Editing an antibody against a cupin domain protein

The target is a cupin type-2 domain-containing protein from Pseudomonadota.

Target sequence: MDTVITVNLSPEILFETENVLVRRMSLAPYEIAPLHFHTQVHEYIVCLNGKIAVAVKNDNFEAVLLPGQSINIPPAKSHQIKNMIDSVSQYLLTQSGGTYDFCDAPA

Starting antibody Fv, with heavy (HC) and light (LC) chains each numbered sequentially: VH: EVQLVESGGGLVQPGGSLRLSCAASGFYYNNVAMHWVRQAPGKGLEWVASINAYRDQIYYADSVKGRFTISADTSKNTAYLQMNSLRAEDTAVYYCARDSNDQENPGLIGYWGQGTLVTVSS VL: DIQMTQSPSSLSASVGDRVTITCRASQSISRRLAWYQQKPGKAPKLLIYSASTLQSGVPSRFSGSRSGTDFTLTISSLQPEDFATYYCQQNLSYPFTFGEGTKVEIK

A model of the two together, with the target as the first chain:
Amino acid sequence: MDTVITVNLSPEILFETENVLVRRMSLAPYEIAPLHFHTQVHEYIVCLNGKIAVAVKNDNFEAVLLPGQSINIPPAKSHQIKNMIDSVSQYLLTQSGGTYDFCDAPA
Amino acid sequence: EVQLVESGGGLVQPGGSLRLSCAASGFYYNNVAMHWVRQAPGKGLEWVASINAYRDQIYYADSVKGRFTISADTSKNTAYLQMNSLRAEDTAVYYCARDSNDQENPGLIGYWGQGTLVTVSS
Amino acid sequence: DIQMTQSPSSLSASVGDRVTITCRASQSISRRLAWYQQKPGKAPKLLIYSASTLQSGVPSRFSGSRSGTDFTLTISSLQPEDFATYYCQQNLSYPFTFGEGTKVEIK
Repeated sequence: MDTVITVNLSPEILFETENVLVRRMSLAPYEIAPLHFHTQVHEYIVCLNGKIAVAVKNDNFEAVLLPGQSINIPPAKSHQIKNMIDSVSQYLLTQSGGTYDFCDAPA
Repeated sequence: EVQLVESGGGLVQPGGSLRLSCAASGFYYNNVAMHWVRQAPGKGLEWVASINAYRDQIYYADSVKGRFTISADTSKNTAYLQMNSLRAEDTAVYYCARDSNDQENPGLIGYWGQGTLVTVSS
Repeated sequence: DIQMTQSPSSLSASVGDRVTITCRASQSISRRLAWYQQKPGKAPKLLIYSASTLQSGVPSRFSGSRSGTDFTLTISSLQPEDFATYYCQQNLSYPFTFGEGTKVEIK
């Protein structure tokens, strides 16, 4: 019998207008999210707790964010977010701009 | 190409059990949520269960809680649905489905299997 | 639970017609709305996600729009291969729920 899951890791909508969407995002221990990009959407990421790394493939750049630290990701920038610790990390994700899409980045 | 192949469907009497399997192929199956969705004959779609083994998360529809168990073997790229205490209303085509892998859109289904028919009848 | 109310339950149309299908959520679901097409004896196929974003490979005659909790799928010029049943789905929260379907038939 599978274990009952006690922590909700689903995105939580904090604020939404026609032009802006703000969510609290959660990453499981050591989770590596998919490398992807958006064609129109601009993203602003703020670490809320824990420790995350944000890699931006186009710039061959990785930022490690502690609580309160942030990074902007413009459209068309392939990026990947990783949880660097063995507990849940959370970040604020602000999205603005055009139509949302999810594009797989080339390997 | 992505392929999902269900197996294990068939005819079973009320109170019986079946185990459905969903073998995935055509890309790396790691850290991807899997879903089961069913469709009763002539009816619409009903979400049944989800598993994200990487996040240690499992969810069930109220209609199946306590009777069905979803699991996954990530090393075999396979998800399972153990169905116990089957009832006539569980008769449906059961689809396995792969999540889109967009963590901003959990529950968005990008790929569907062909379905396997489960008939619960005396 | 979030109920998705889909209308009409069926419609008859001719090749070349503009077809509009509506889906209403019982509460705010942001843009977490997908449209699926299902032909008899086949699995559903994703057409549109995030309310208005076309899935890769889907013809441009399909479009989606949102006004509050009301969502619309439009087929601008119906083709013979578009006769099918269409479902909306909210993917904001568990349990993920579908509309009851709209069958598009040859007039």

Every structure and every effect on binding described here is a computational prediction, not a measurement.

What does LC Tyr49→Phe do to the starting design? The candidate ranks worse. The framework tyrosine lies against target Asp101 and hydrogen-bonds to the backbone of target Phe102, while phenylalanine keeps no steady contact. The missing hydroxyl probably held the ring in place.

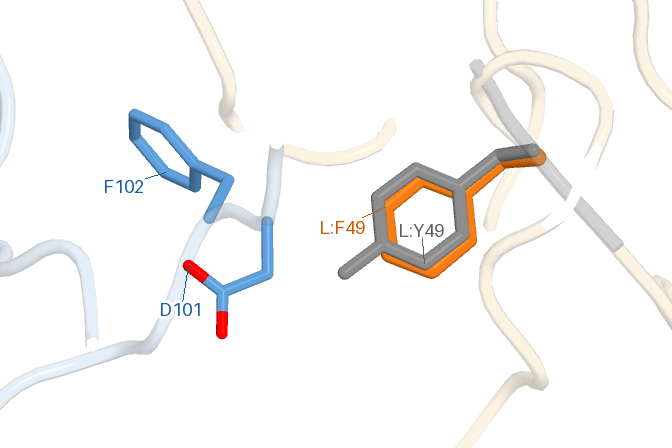
LC Tyr49→Phe by target Asp101 and Phe102, with the old side chain gray, the new one orange and target residues blue. Here and below, any dashes link polar atoms that lie close in one sampled model; the text counts only contacts that most of the models share.

How does HC Glu104→Trp fare? It ranks far worse than the parent. This CDR-H3 glutamate forms a salt bridge with target Arg23, hydrogen-bonds to target Gln95 and Tyr100, and rests on target Leu93. With tryptophan, no reliable complex is predicted. A large neutral ring presumably cannot replace that polar network.

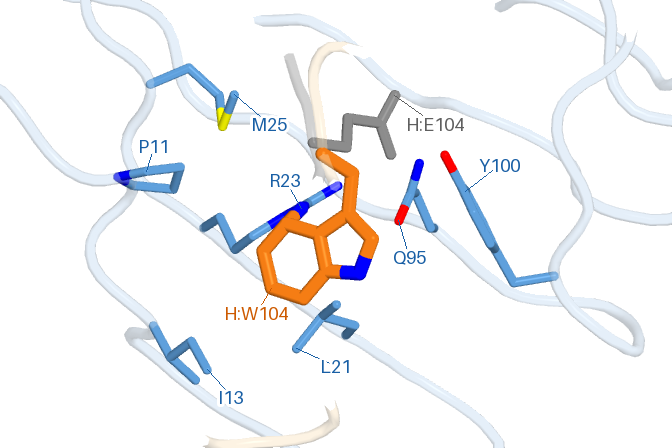
HC Glu104→Trp, with target residues including Arg23, Gln95 and Tyr100.

What about LC Ser30→Thr, in CDR-L1? This candidate ranks far worse. Serine hydrogen-bonds to target Glu16, and threonine offers a hydroxyl too, yet the model cannot place the antibody with confidence. Branching close to the backbone may be awkward here, but the contacts do not establish a cause.

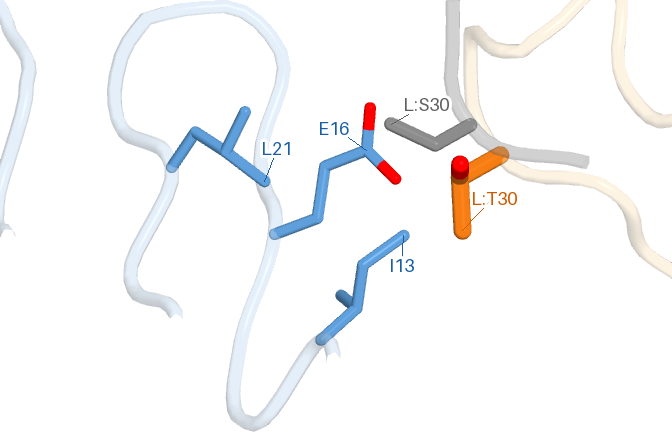
LC Ser30→Thr near target Ile13, Glu16 and Leu21.

Does HC Glu104→Phe behave differently from tryptophan? No, it also ranks far worse and leaves the binding mode uncertain. The ring is smaller, but it has no carboxylate to offer the target's Arg23, Gln95 and Tyr100. That loss may outweigh any relief from removing a negative charge near target Glu43.

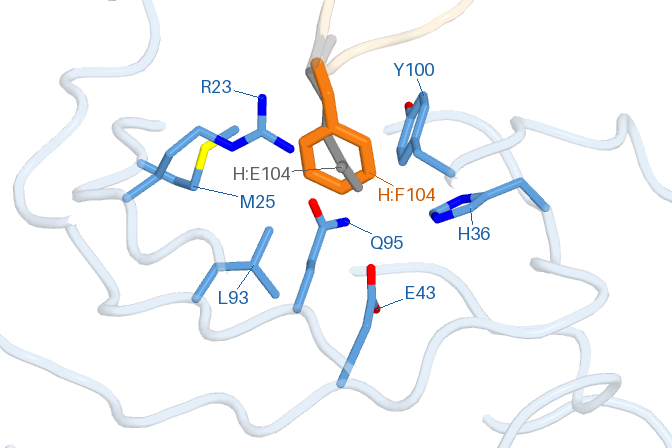
HC Glu104→Phe, with target residues including Arg23, Glu43, Gln95 and Tyr100.

One position earlier, what comes of HC Gln103→Leu? The result ranks far worse, with no dependable placement on the target. Glutamine hydrogen-bonds to target Glu31 and leans on target Ala33. Leucine is similar in size, so its branched shape or lack of a polar tip may be responsible.

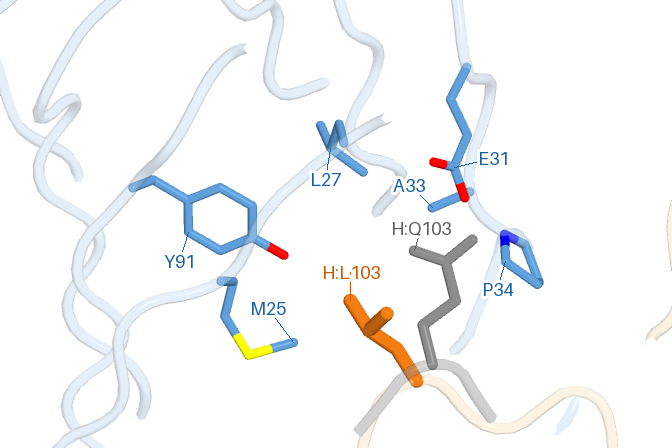
HC Gln103→Leu, overlaid on the earlier design's pose, with target residues including Glu31, Ala33 and Pro34.

What happens with LC Ser93→Pro, in CDR-L3? The candidate ranks better and becomes the parent. Neither residue has a steady contact with the target. Elsewhere, HC Asn31 gains a hydrogen bond to target Glu31, while HC Glu104 stops packing against target Arg23 and LC Arg66 loses its salt bridge to target Glu16. These shifts do not clearly explain the gain, though proline restricts the backbone and may steady the loop.

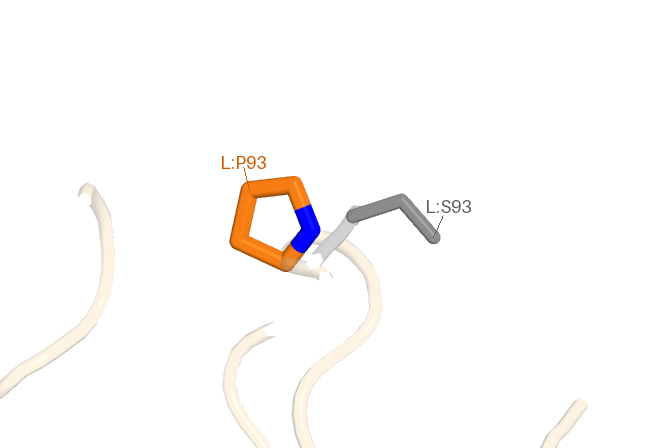
LC Ser93→Pro, with no target residue near enough to draw.

Where does HC Arg55→Glu + LC Arg31→Gly leave the design? It ranks worse than its new parent. HC Arg55, in CDR-H2, bonds to the backbone of target Leu9 and Ser26, packs against Leu9 and pairs with target Glu31. LC Arg31, in CDR-L1, pairs with target Glu16 and bonds to the backbone of target Glu18. Neither replacement holds a steady contact. Removing positive charges beside acidic residues is a likely cost, but the two edits cannot be judged separately.

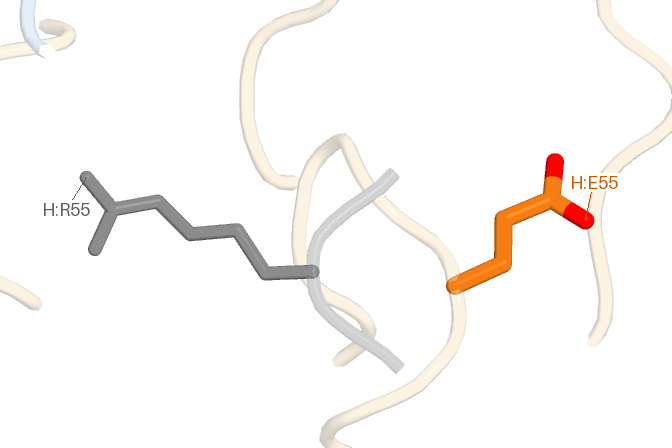
HC Arg55→Glu, with the old binder overlaid on the new pose and no target residue near enough to draw.

And HC Asn101→Gly, in CDR-H3? That ranks far worse. Asparagine sits against target Pro34, whereas glycine only grazes Pro34 and Phe102 on the target. HC Asn31 also loses its bond to target Glu31. Glycine removes a packing surface and may loosen the loop, which new contacts from HC Tyr54 apparently cannot offset.

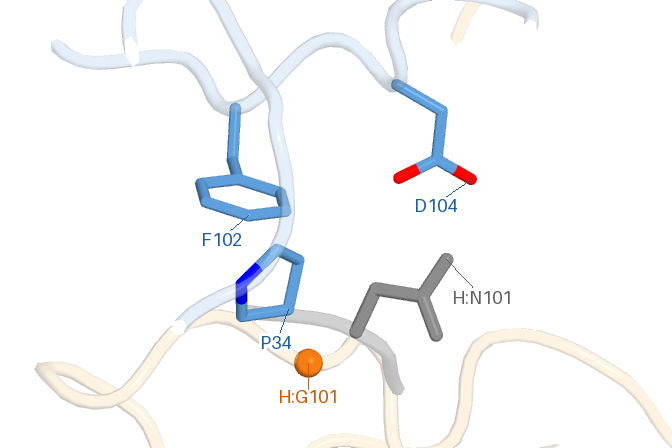
HC Asn101→Gly beside target Pro34, Phe102 and Asp104.

How does the pair HC Tyr28→Trp + HC Glu104→Met compare? It ranks far worse than the parent. HC position 28, in CDR-H1, makes no steady contact with either side chain. Methionine packs against target Arg23 and Tyr100, but the glutamate's salt bridge and hydrogen bonds are gone. Given the two aromatic replacements, HC position 104 is the likelier cause, although this pair does not isolate it.

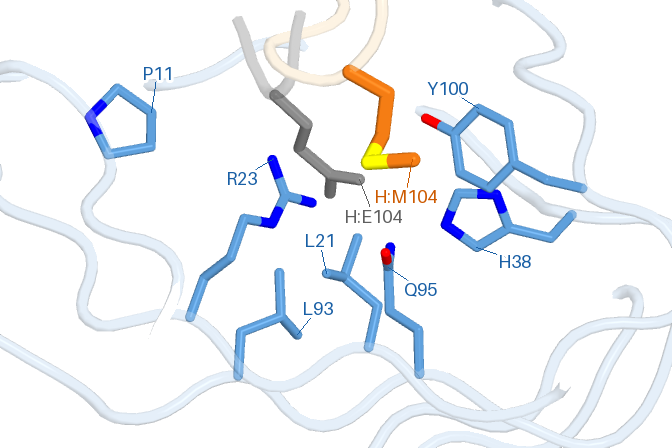
HC Glu104→Met, with target residues including Arg23, Leu93, Gln95 and Tyr100.

What follows from HC Asn105→Ser + LC Ser30→Asp? The candidate ranks far worse, and no trustworthy complex emerges. In the parent, the CDR-H3 asparagine hydrogen-bonds to target Tyr100 and LC Ser30 to target Glu16. Serine may be too short to reach the tyrosine, and aspartate would bring a negative charge toward the glutamate. Either edit could be responsible.

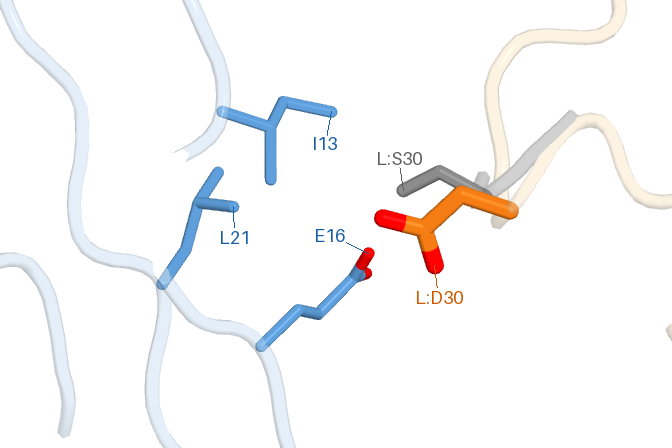
LC Ser30→Asp, overlaid on the earlier design's pose, near target Ile13, Glu16 and Leu21.

What does LC Ser30→Leu do at the same site? It ranks worse, though by less than threonine did. Leucine trades the hydrogen bond for packing against target Ile13 and Glu16, so there is room for a larger side chain. Across the interface, however, HC Arg55 loses its hold on target Leu9 and Ser26. The added packing may come at the price of shifting the whole antibody.

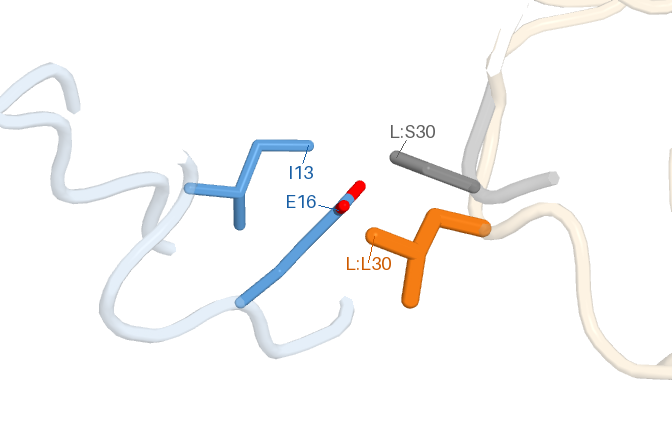
LC Ser30→Leu next to target Ile13 and Glu16.

How much does HC Tyr29→Phe matter? A great deal, as the candidate ranks far worse. The CDR-H1 tyrosine rests on target Pro34, but phenylalanine makes no lasting contact. HC Asn31 also lets go of target Glu31, and HC Arg55 of target Leu9. The hydroxyl may help position the ring and its loop, even though it has no identified hydrogen bond to the target.

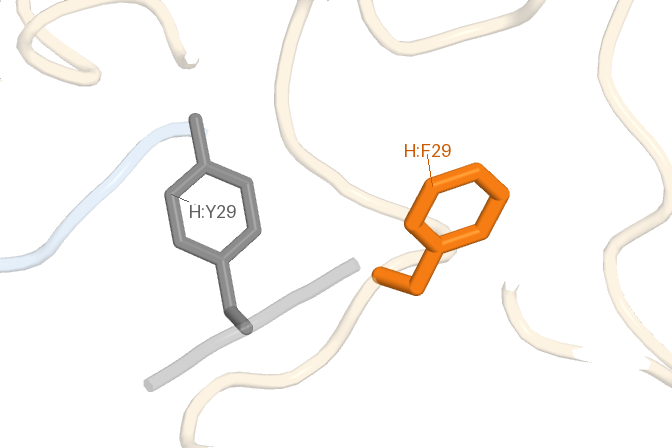
HC Tyr29→Phe, with the old binder overlaid on the new pose and no target residue near enough to draw.

What is the effect of HC Asn101→Arg? This one ranks far worse. Arginine keeps the packing on target Pro34 and adds a salt bridge to target Asp104, which looks attractive locally. Meanwhile HC Arg55 loses its contacts with target Leu9 and Ser26. Since both glycine and arginine fare badly, the site seems to favor a side chain of about asparagine's size.

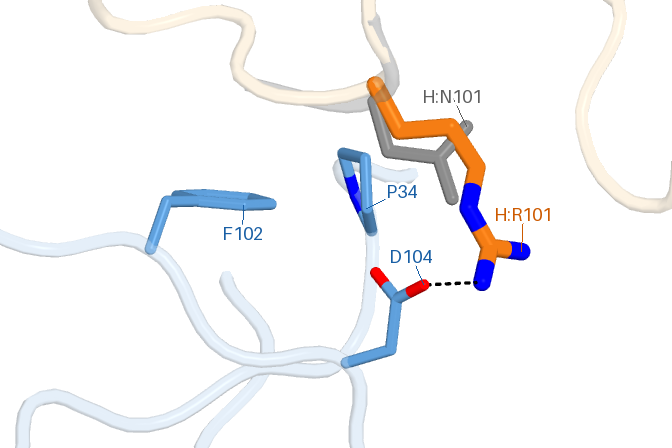
HC Asn101→Arg beside target Pro34, Phe102 and Asp104.

Where does HC Gln103→Pro land? It ranks worse. In the current parent, the glutamine packs against target Pro34. Proline keeps that contact and adds target Phe102, but HC Asn31 loses its bond to target Glu31. With leucine also unfavorable, a flexible polar side chain may suit this position best, although the local contacts alone do not show why.

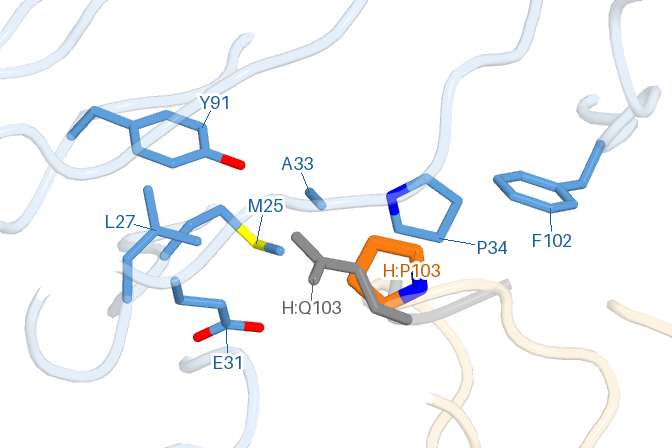
HC Gln103→Pro, with target residues including Glu31, Pro34 and Phe102.

What about HC Gln57→Glu, in CDR-H2? The candidate ranks better, and the edit is carried forward. In the parent, glutamine only skims the target between Ile5 and Ser10, and glutamate merely brushes target Leu9. The edit adds a negative charge with almost no change in shape, but no new bond appears, so the contacts leave the gain unexplained.

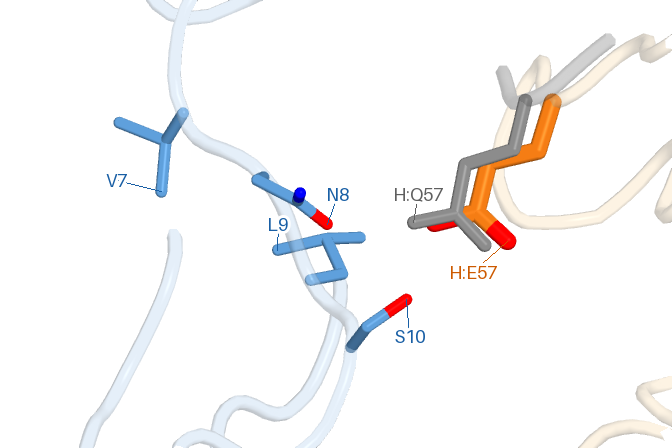
HC Gln57→Glu alongside target Val7, Asn8, Leu9 and Ser10.

How does HC Pro106→Arg turn out? Against the updated parent, it ranks worse. The CDR-H3 proline packs against target Pro11, while arginine makes only glancing contact with target Leu9 and Ser10. A compact nonpolar ring probably suits this patch better than a long charged chain, and it may also hold the loop in shape.

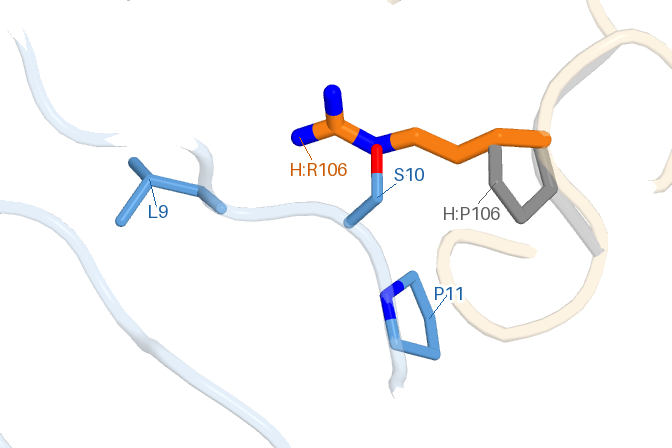
HC Pro106→Arg near target Leu9, Ser10 and Pro11.

What comes of LC Arg32→Leu + LC Ser52→Arg? The pair ranks better, and both edits are kept. LC Arg32, in CDR-L1, sits near the like charge of target Arg23, while leucine is neutral and lightly touches target Ile13 and Arg23. LC position 52, in CDR-L2, only grazes target Thr99 before and after. Elsewhere, LC Ser28 takes over from LC Ser30 in hydrogen-bonding to target Glu16, and HC Glu57 settles against target Leu9. HC Glu104 loses its salt bridge, and HC Asn101 its packing on target Pro34. Reduced repulsion is a plausible reason for the gain, but neither edit is tested alone.

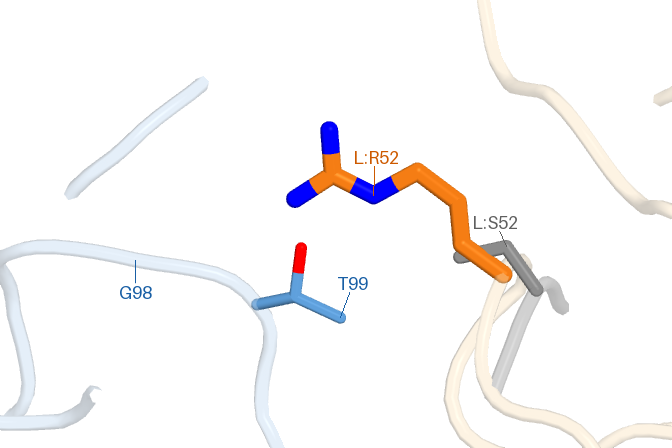
LC Ser52→Arg by target Gly98 and Thr99.

The best design overall therefore carries HC Gln57→Glu + LC Arg32→Leu + LC Ser52→Arg + LC Ser93→Pro. It ranks far better than the start, and its interface is predicted with confidence.

Final sequence: VH: EVQLVESGGGLVQPGGSLRLSCAASGFYYNNVAMHWVRQAPGKGLEWVASINAYRDEIYYADSVKGRFTISADTSKNTAYLQMNSLRAEDTAVYYCARDSNDQENPGLIGYWGQGTLVTVSS VL: DIQMTQSPSSLSASVGDRVTITCRASQSISRLLAWYQQKPGKAPKLLIYSARTLQSGVPSRFSGSRSGTDFTLTISSLQPEDFATYYCQQNLPYPFTFGEGTKVEIK

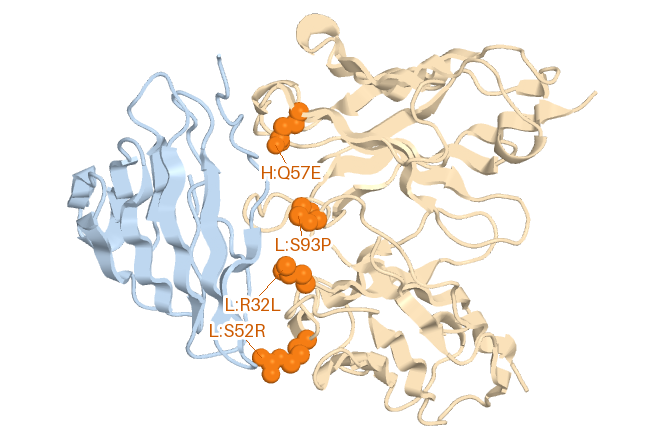
The whole final complex, with the target pale blue, the binder pale orange and side chains that differ from the start as orange spheres.

So what does this target want from a binder? At the center, the predictions favor glutamate at HC position 104, hydrogen-bonding to target His36, Gln95 and Tyr100 in the final design, even without its salt bridge. Around it in CDR-H3, they favor a modest polar side chain at HC Asn101, a flexible polar one at HC Gln103 and a compact ring at HC Pro106. Tyrosine is preferred over phenylalanine at HC position 29, against target Pro34, and at LC position 49, by target Asp101 and Phe102. HC Arg55 supplies a long, positive hydrogen-bond donor for target Leu9, Ser26 and Glu31, while serine remains the best option tried at LC position 30, beside target Glu16.

The predictions argue against nonpolar replacements for the polar CDR-H3 residues, and against adding a local contact at the cost of established ones elsewhere. The improvements come from positions with little direct contact: proline at LC position 93, glutamate at HC position 57, and the paired leucine and arginine at LC positions 32 and 52.